# A nanobody against a Nocardia DUF4873 domain

Acidic side chains, greasy side chains and exposed backbone lie close together at this site on a DUF4873 domain-containing protein from Nocardia. The chemical problem for a nanobody is to pair charges, cover nonpolar surface and supply hydrogen bonds within the same small area. All structures and outcomes here were computed, and remain predictions untested by experiment.

Target sequence: MRRHGRPKPHHFDITVAADRHPDHDYTGPAVLDLPGAEYSVLATLTGHLDPIDGRYHWYGRLDPTETTTLPEPTRASAFLVLPGREPAAAHLTERDPWGNLRVTGIGTPPFALEA

Starting nanobody: QVQLVESGGGPVEAGGSLRLSCAASGRTSDIYSMAWFRQAPGKEREFLSVLRLYLGRTSIADSVKGRFTMSRDPAKITVYLQMNGLKPEDTAVYYCAARNYSSSGRYSDESAYDDWGQGTQVTVSS

Modelled complex:
Amino acid sequence: MRRHGRPKPHHFDITVAADRHPDHDYTGPAVLDLPGAEYSVLATLTGHLDPIDGRYHWYGRLDPTETTTLPEPTRASAFLVLPGREPAAAHLTERDPWGNLRVTGIGTPPFALEA
Amino acid sequence: QVQLVESGGGPVEAGGSLRLSCAASGRTSDIYSMAWFRQAPGKEREFLSVLRLYLGRTSIADSVKGRFTMSRDPAKITVYLQMNGLKPEDTAVYYCAARNYSSSGRYSDESAYDDWGQGTQVTVSS
């Protein structure tokens, strides 16, 4: 993984494992499930227990793979699925100029929480 | 790799029913969804249904909605296609396909699927 020459995601040789980084709870493959289409993404996710509502809030970024262009956010039902784990209901909030999607959810996240 | 094995095809009279099975083996933890397609002689492969294994949710092509249903064995990676009210026009080779987490696109496009079975023949006589 080259750290000093951060390439654009679509030119990146994918060697990313589903590892936790110090600033993120999950970086790795996922599927964004939308009505009518399913998108393979690289997800970078984190979250926190919100002290105001007492619920876990999770969020992050979904990057396209080299073969995929991600859609514009919709209000349609969305799920984010990590390999071997239960789906999590997700909300897509915006698409950035590089084609990445921002994602949020409340409740059980799609990634494992450390116990 | 994922290996897919279809079974349950054969001859059936018009109006009859048939249940196809597809058993997946190998790296089945990589499978996101499984689908049924069919190909009649001289025609392109036609999408029939897809099941998202983790959600249990299906989508079915309009051409067979109400007659075909898709399901899975909750204990293993095996999917079924229940076909009722069969017509001679349903005569085709039926294929099982699997999509892993690296594929994208519409679930009705055959290019979205990484692994394919060899197919099972269904022949509906009038």
């Amino acid at each position: 993984m080259r750290r000093h020459g951060r390439p654009k995601p679509h030119h990146f040789d994918i060697t990313v494992a589903a590892d936790r980084h110090p600033d993120h709870d999950y970086t790795g493959p996922a599927v964004l499930d939308l009505p009518g289409a399913e998108y393979s993404v690289l997800a970078t996710l984190t979250g926190h227990l919100d002290p105001i509502d007492g619920r876990y809030h999770w969020y992050g970024r979904l990057d396209p793979t080299e073969t995929t262009t991600l859609p514009e956010p919709t209000r349609a039902s969305a799920f984010l699925v990590l390999p071997g784990r239960e789906p999590a209901a997700a909300h897509l909030t915006e698409r950035d100029p590089w084609g990445n999607l921002r994602v949020t959810g409340i409740g059980t996240p799609p990634f494992a929480l450390e116990a | 790799q994922v290996q897919l094995v279809e079974s349950g095809g054969g001859p059936v009279e018009a109006g009859g029913s048939l249940r196809l099975s597809c058993a997946a083996s190998g790296r089945t933890s990589d499978i996101y969804s499984m689908a049924w397609f069919r190909q009649a002689p001289g025609k392109e492969r036609e999408f029939l249904s897809v099941l998202r294994l983790y959600l249990g949710r299906t989508s079915i092509a309009d051409s067979v909605k109400g007659r075909f249903t898709m399901s899975r064995d909750p204990a293993k990676i095996t999917v079924y296609l229940q076909m009722n009210g069969l017509k001679p026009e349903d005569t085709a080779v039926y294929y099982c396909a699997a999509r892993n987490y690296s594929s994208s696109g519409r679930y009705s496009d055959e290019s979205a699927y990484d692994d394919w079975g060899q197919g099972t023949q269904v022949t509906v006589s009038s």

Residues are numbered sequentially along each chain, not by an antibody scheme. At the start, the binder's Arg52, Arg57 and Arg99 paired with one or both of the target's Asp33 and Glu38, while its Tyr32 and Tyr101 lay against the target's Val31 and Val81. Each mutant was compared with the parent, the best design up to that point.

## The CDR2 and CDR3 loops

The first mutant combined Tyr54 to Trp, Gly105 to Asn and Tyr107 to Ser. Tyr54 had grazed the target's Pro87, Gly105 had shared a backbone hydrogen bond with its Glu38, and Tyr107 had rested on its Gly36. The combination was a predicted loss for binding, and the parent was kept. No reliable pose emerged, and no single replacement could be blamed.

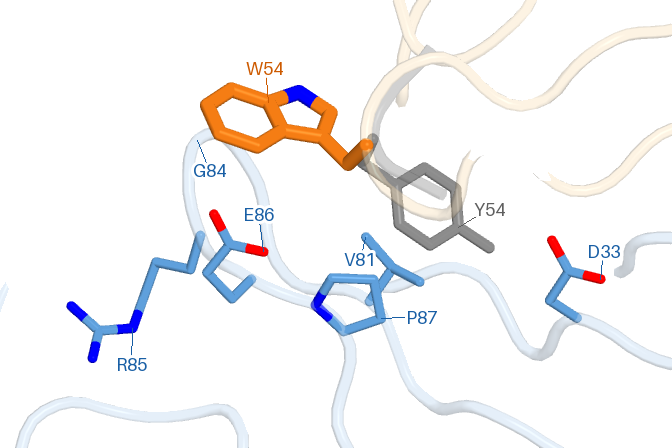
Tyr54 to Trp near target Asp33, Val81 and Gly84 through Pro87, with the old side chain gray, the new one orange and target residues blue. Throughout, dashed lines are the polar contacts of just the one model drawn; the text goes by what most predictions agree on, which may be fewer bonds.

Next came Arg106 to His, at a position that had only brushed the target's Gly36. The modelled effect was to strengthen binding, and this mutant became the parent. Histidine made no lasting contact. Elsewhere, binder Leu55 reached target Val81, and binder Arg52 lost its salt bridge to target Asp33. These contacts did not readily explain the gain.

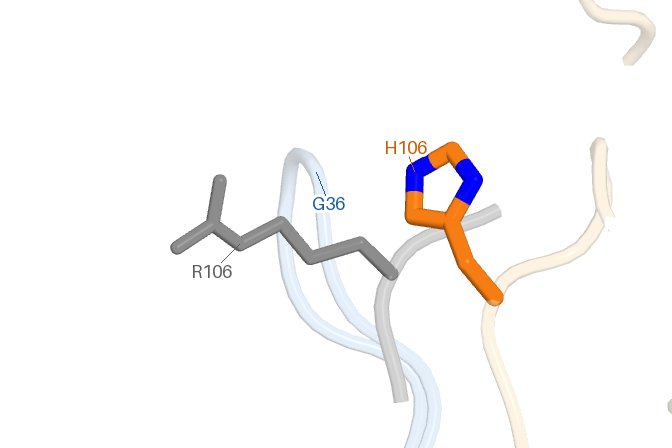
Arg106 to His beside target Gly36.

Tyr54 to Gln was then paired with Tyr107 to Thr. In this parent, Tyr54 lay on the target's Gly84, Arg85 and Pro87, while Tyr107 skimmed its Glu38. The mutant was expected to bind more tightly, and both replacements were carried forward.

The pose shifted. Gln54 hydrogen-bonded to the backbone of target Leu82 and Arg85, and Thr107 to that of Gly36, while also packing against target residues 36 to 38. Binder Arg52 regained target Asp33 and binder Ser33 bonded to target Glu38, although binder Tyr101 lost some packing. Smaller polar side chains may have suited the exposed backbone, but their contributions could not be separated.

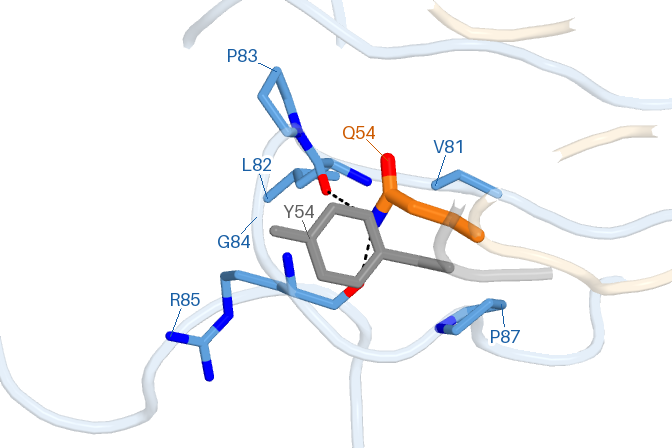
Tyr54 to Gln beside target Val81 through Arg85 and Pro87.

Tyr101 to Trp enlarged a ring that touched the target's Val31 and Pro83, on a residue whose backbone bonded to target Ser40. With this replacement, the binder was predicted to bind far better, and it became the parent. Tryptophan kept those contacts and added target Val81 and Leu82, which the tyrosine had lost in the shift. The broader indole probably covered this nonpolar patch more completely.

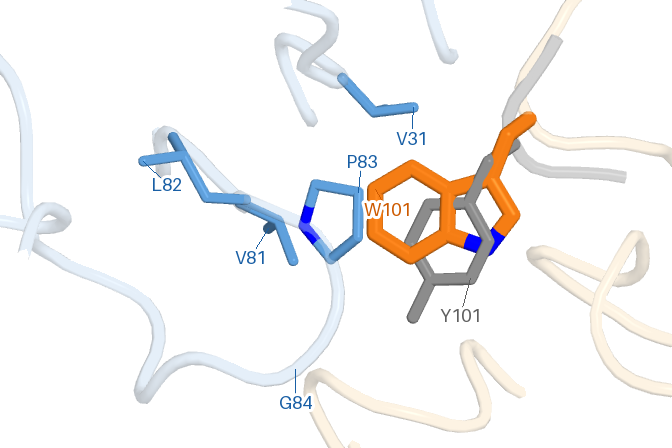
Tyr101 to Trp with target Val31 and Val81 through Gly84.

## The acidic pair and its surroundings

One mutant combined Tyr32 to Phe, Arg52 to Gln and Ser108 to Asp. Tyr32 had packed against the target's Val31, Asp33, Glu38 and Val81, hydrogen-bonding to Asp33. Arg52 had bridged both acids and bonded to the backbone of target Leu34 and Pro35, whereas Ser108 had no stable partner. Afterward, the modelled binder held on far more loosely, so the parent stood. Phe32 kept the packing without the hydrogen bond, Gln52 made only glancing contact, and Asp108 found no partner. The acids had probably lost important polar support.

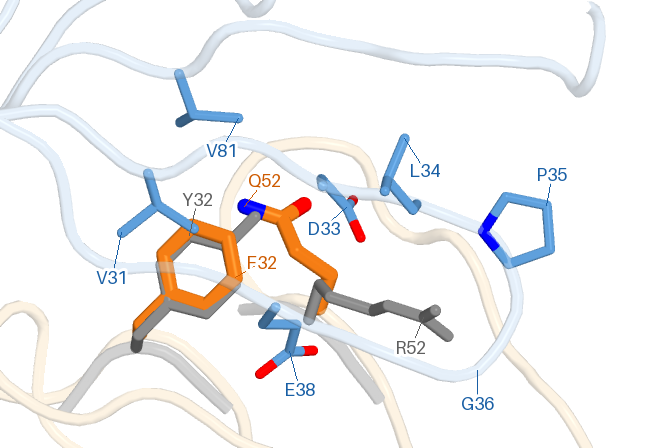
Tyr32 to Phe and Arg52 to Gln with target Val31, Asp33 through Gly36, Glu38 and Val81.

Tyr32 to Phe and Arg52 to Gln were also made without the third replacement, removing the same hydroxyl and charge beside the target's acids. This mutant showed far poorer predicted binding and was discarded. Binder Arg57 picked up a salt bridge to target Asp33, evidently without compensating. Asp108 was therefore not needed for a large loss.

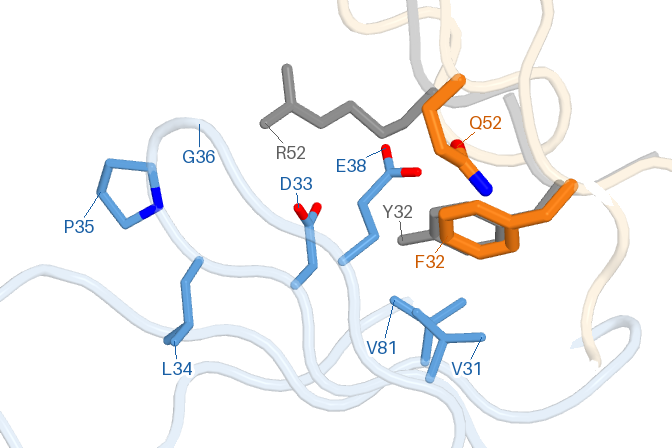
Tyr32 to Phe and Arg52 to Gln around target Asp33, Glu38, Val31 and Val81.

Arg57 to Met altered a residue that now simply rested on the target's Phe79. The replacement was computed to be about neutral and was not adopted. Methionine rested on the same ring, suggesting that a long chain served here with or without a charge.

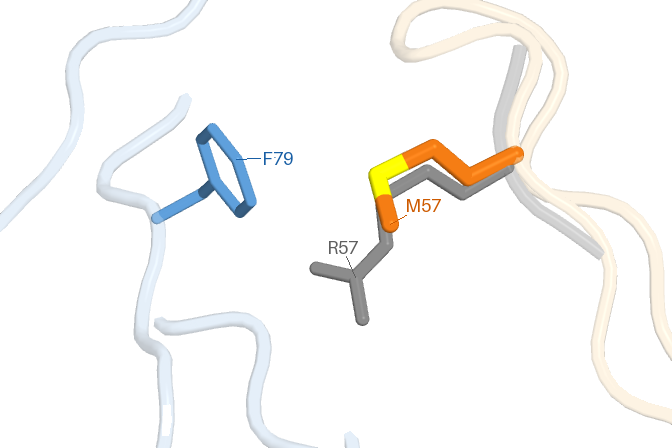
Arg57 to Met beside target Phe79, with the old binder laid onto the new pose.

Tyr32 to Phe was next joined by Leu55 to Val. Tyr32 had donated its hydrogen bond to the target's Asp33, and Leu55 had touched that residue, Phe79 and Pro87. Together they sharply reduced predicted binding, and the parent was retained. Valine kept leucine's partners, but the bond from position 32 vanished, and binder Gln54 lost backbone bonds to target Leu82 and Gly84. The missing hydroxyl was a plausible, though unisolated, cause.

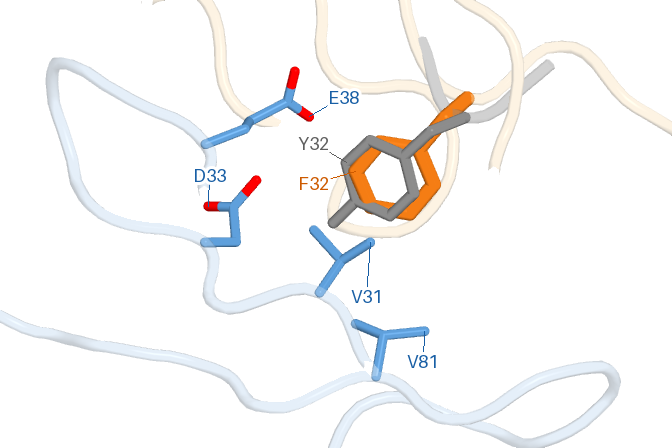
Tyr32 to Phe among target Val31, Asp33, Glu38 and Val81.

Arg52 to Gln alone replaced the side chain that spanned the target's Asp33 and Glu38. This mutant was expected to bind less tightly and was set aside. Glutamine managed a hydrogen bond to Glu38, but a shorter, neutral amide could form neither salt bridge. The loss was milder than when Tyr32 to Phe accompanied it, implying that the tyrosine hydroxyl also mattered.

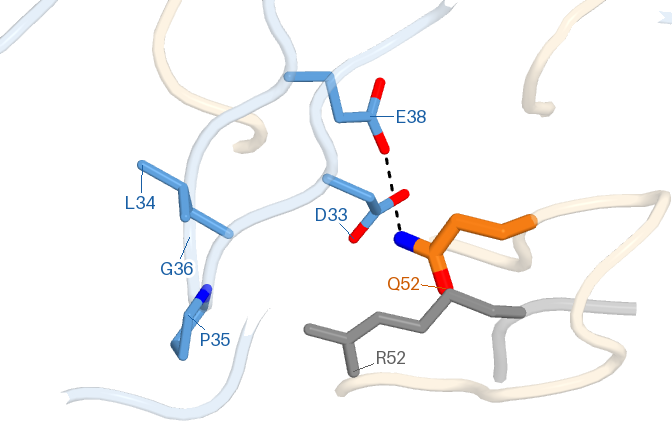
Arg52 to Gln facing target Asp33 through Gly36 and Glu38.

## Along the target strand around Glu38

Gly105 to Asp added a side chain where the binder's backbone had bonded to that of target Glu38. With it, binding was predicted to be far worse, and glycine stayed. The model found no dependable pose, as in the earlier mutant containing Asn105. The close backbone approach may have left no room for these side chains, and a carboxylate near Glu38 could have added repulsion.

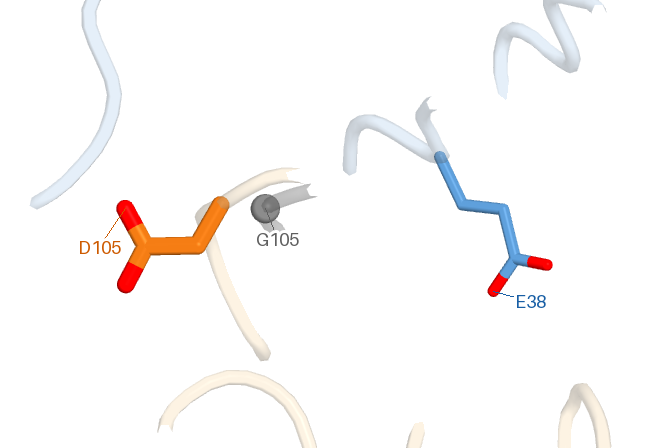
Gly105 to Asp near target Glu38, with the mutant laid onto the parent's pose.

Ser103 to Arg lengthened a residue in light contact with the target's Glu38, Tyr39 and Ser40. The modelled binder then held on about as tightly as the parent, which was kept. Arginine grazed target Glu38, Ser40 and Glu66 without forming a salt bridge. Merely placing a charge near acids apparently achieved little.

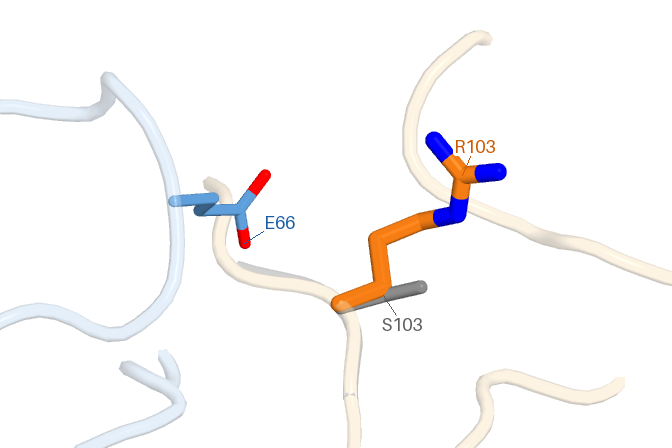
Arg103 in place of Ser103, near target Glu66.

Another mutant combined Tyr32 to Phe, Arg52 to Gln and Asn100 to Gly. The first two residues had engaged the target's acids, while Asn100 had no consistent contact. It showed far weaker computed binding and was dropped. Gly100 made no steady contact either, and the hydrogen bond and salt bridges from positions 32 and 52 again disappeared. Any added loop flexibility failed to rescue that pair.

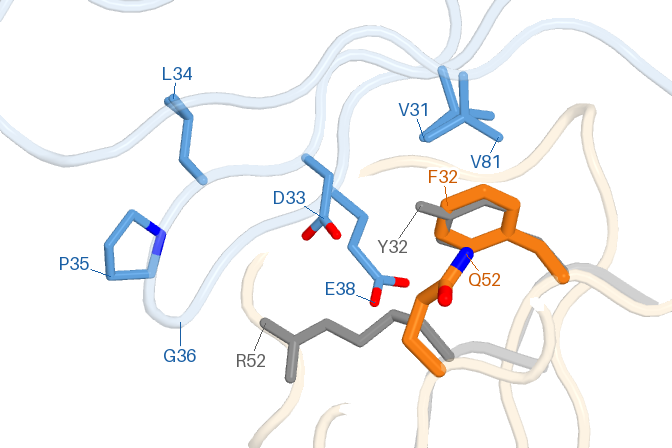
Tyr32 to Phe and Arg52 to Gln beside target Val31, Asp33 through Gly36, Glu38 and Val81.

Ser104 to Lys replaced a small residue that packed against the target's Tyr39 and Thr68, hydrogen-bonding to Thr68 and the backbone of Ser40. It ranked as a large predicted loss, leaving the parent in place. No credible pose was obtained. Lysine was probably too long for the space that serine occupied.

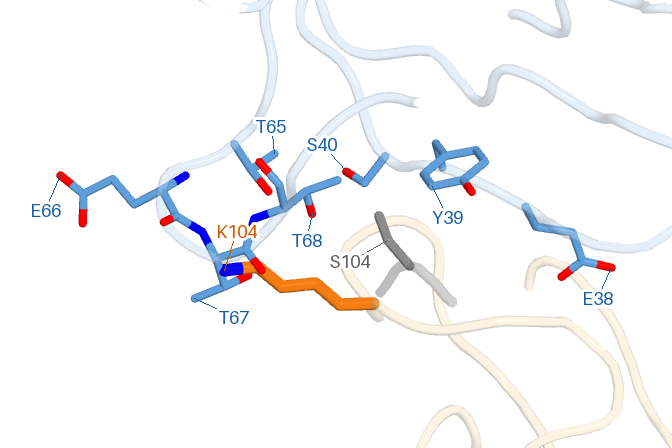
Ser104 to Lys near target Glu38 through Ser40 and Thr65 through Thr68, with the mutant laid onto the parent's pose.

## The two flanks of the interface

Leu55 to Val, Arg57 to Met and Ser108 to Asp were made together. Leu55 had touched the target's Asp33, Phe79 and Pro87, Arg57 its Phe79, and Ser108 nothing consistently. Their joint effect was to improve predicted binding, and all three entered the parent.

Val55 settled on target Val81 and Pro87, Met57 on target Asp33 and Phe79, and Asp108 remained unpaired. Binder His106 gained a bond to the backbone of target Gly36, while binder Arg52 lost its bonds to the target backbone. Since Met57 alone had been neutral, the gain presumably needed at least one of the other replacements.

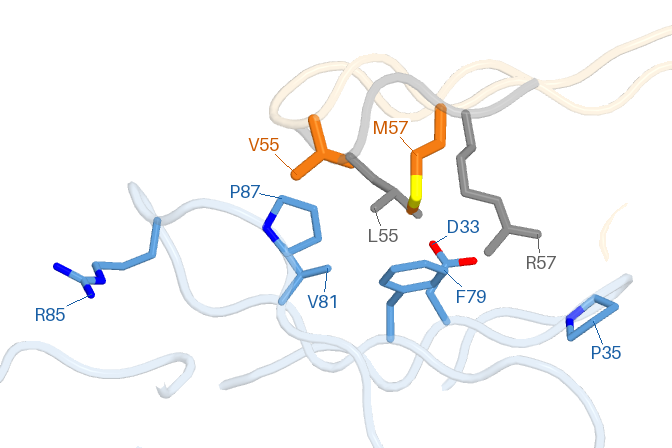
Leu55 to Val and Arg57 to Met with target Asp33, Pro35, Phe79, Val81, Arg85 and Pro87.

Ser104 to Asn was a smaller enlargement of the residue lying against the target's Tyr39 and Thr68 and bonding to its Ser40 backbone. The mutant was expected to bind far less tightly and was rejected. Asparagine kept those contacts and even hydrogen-bonded to Thr68, so the contacts did not explain the loss. Taken with the lysine result, it suggested a tight size limit.

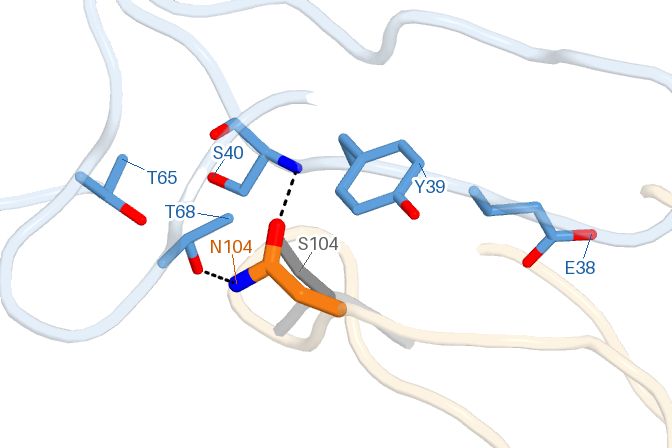
Ser104 to Asn with target Glu38 through Ser40, Thr65 and Thr68.

Ser103 to Asn changed the neighboring residue, which still only skimmed target Glu38 through Ser40. With it, the binder was predicted to bind about equally well, and serine remained. Asparagine brushed target Glu38 and Ser40. As with arginine, this side chain seemed to contribute little.

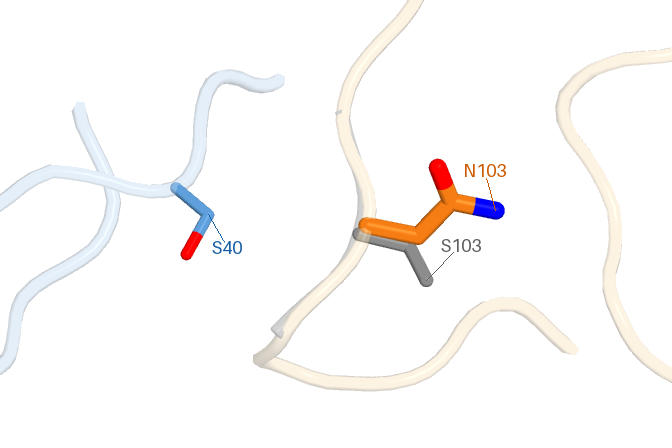
Ser103 to Asn beside target Ser40.

Tyr32 to Ser, Arg52 to Lys and Val55 to Leu were then combined. Tyr32 had covered the target's Val31, Val81 and both acids, Arg52 had bridged those acids, and Val55 had touched target Val81 and Pro87. The modelled binder held on far more weakly, and the parent stood. Ser32 scarcely reached target Glu38, Lys52 bridged only to Asp33, and Leu55 returned to its earlier partners. Losing the ring and a salt bridge probably contributed, though neither was isolated.

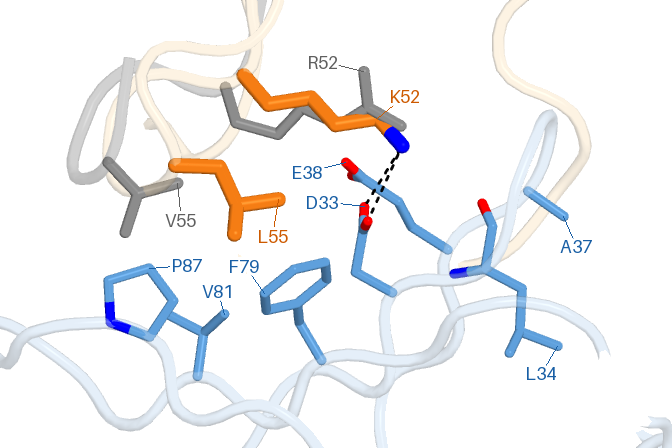
Arg52 to Lys and Val55 to Leu with target Asp33, Leu34, Ala37, Glu38, Phe79, Val81 and Pro87.

Arg52 to Lys was also paired with Met57 to Arg. Arg52 had paired with both target acids, and Met57 had lain on target Asp33 and Phe79. This mutant showed far poorer predicted binding and was not kept. Yet Lys52 bridged both acids and Arg57 added a bridge to Asp33, so the contacts offered no clear explanation. Because arginine and methionine had earlier been interchangeable at 57, lysine was the likelier cause, perhaps for lacking arginine's broad, planar array of hydrogen-bond donors.

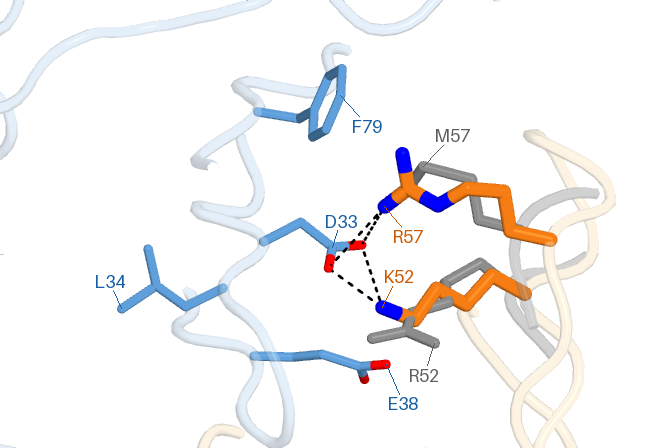
Arg52 to Lys and Met57 to Arg with target Asp33, Leu34, Glu38 and Phe79.

## What the target wants from a binder

The best design carried Gln54, Val55, Met57, Trp101, His106, Thr107 and Asp108. It was predicted to bind far better than the starting nanobody, with a confidently modelled interface.

Final nanobody: QVQLVESGGGPVEAGGSLRLSCAASGRTSDIYSMAWFRQAPGKEREFLSVLRLQVGMTSIADSVKGRFTMSRDPAKITVYLQMNGLKPEDTAVYYCAARNWSSSGHTDDESAYDDWGQGTQVTVSS

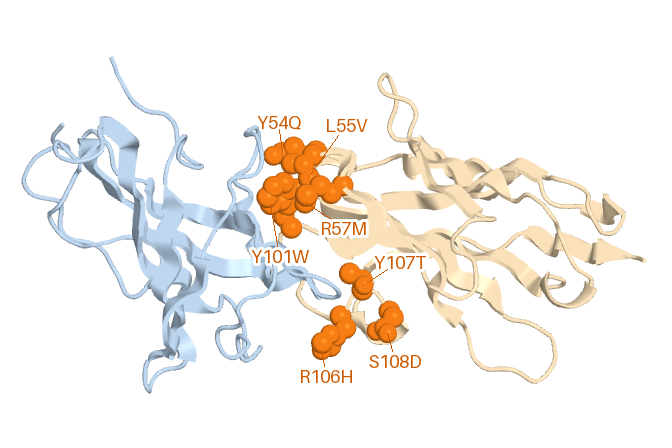
The final complex, with the target pale blue, the binder pale orange and side chains that differ from the start as orange spheres.

At the target's Asp33 and Glu38, the predictions favored arginine at binder position 52 and tyrosine at 32, offering both ring and hydroxyl. Binder Ser33 and Arg99, never varied, also engaged Glu38. The nonpolar patch of target Val31, Val81, Leu82 and Pro83 favored a broad aromatic at 101, where tryptophan gave the clearest single gain.

The target's exposed backbone appeared to suit glutamine at 54 and threonine at 107, adopted together. Valine at 55 and methionine at 57, also adopted in combination, covered the flank around target Phe79 and Pro87. Histidine was preferred to arginine at 106 for unclear reasons, and position 103 tolerated both alternatives tried.

The predictions argued against enlarging binder Ser104 or Gly105, removing the Tyr32 hydroxyl, or replacing Arg52, probably even with lysine. They favored precisely placed partners for the target's acids over additional positive charge nearby.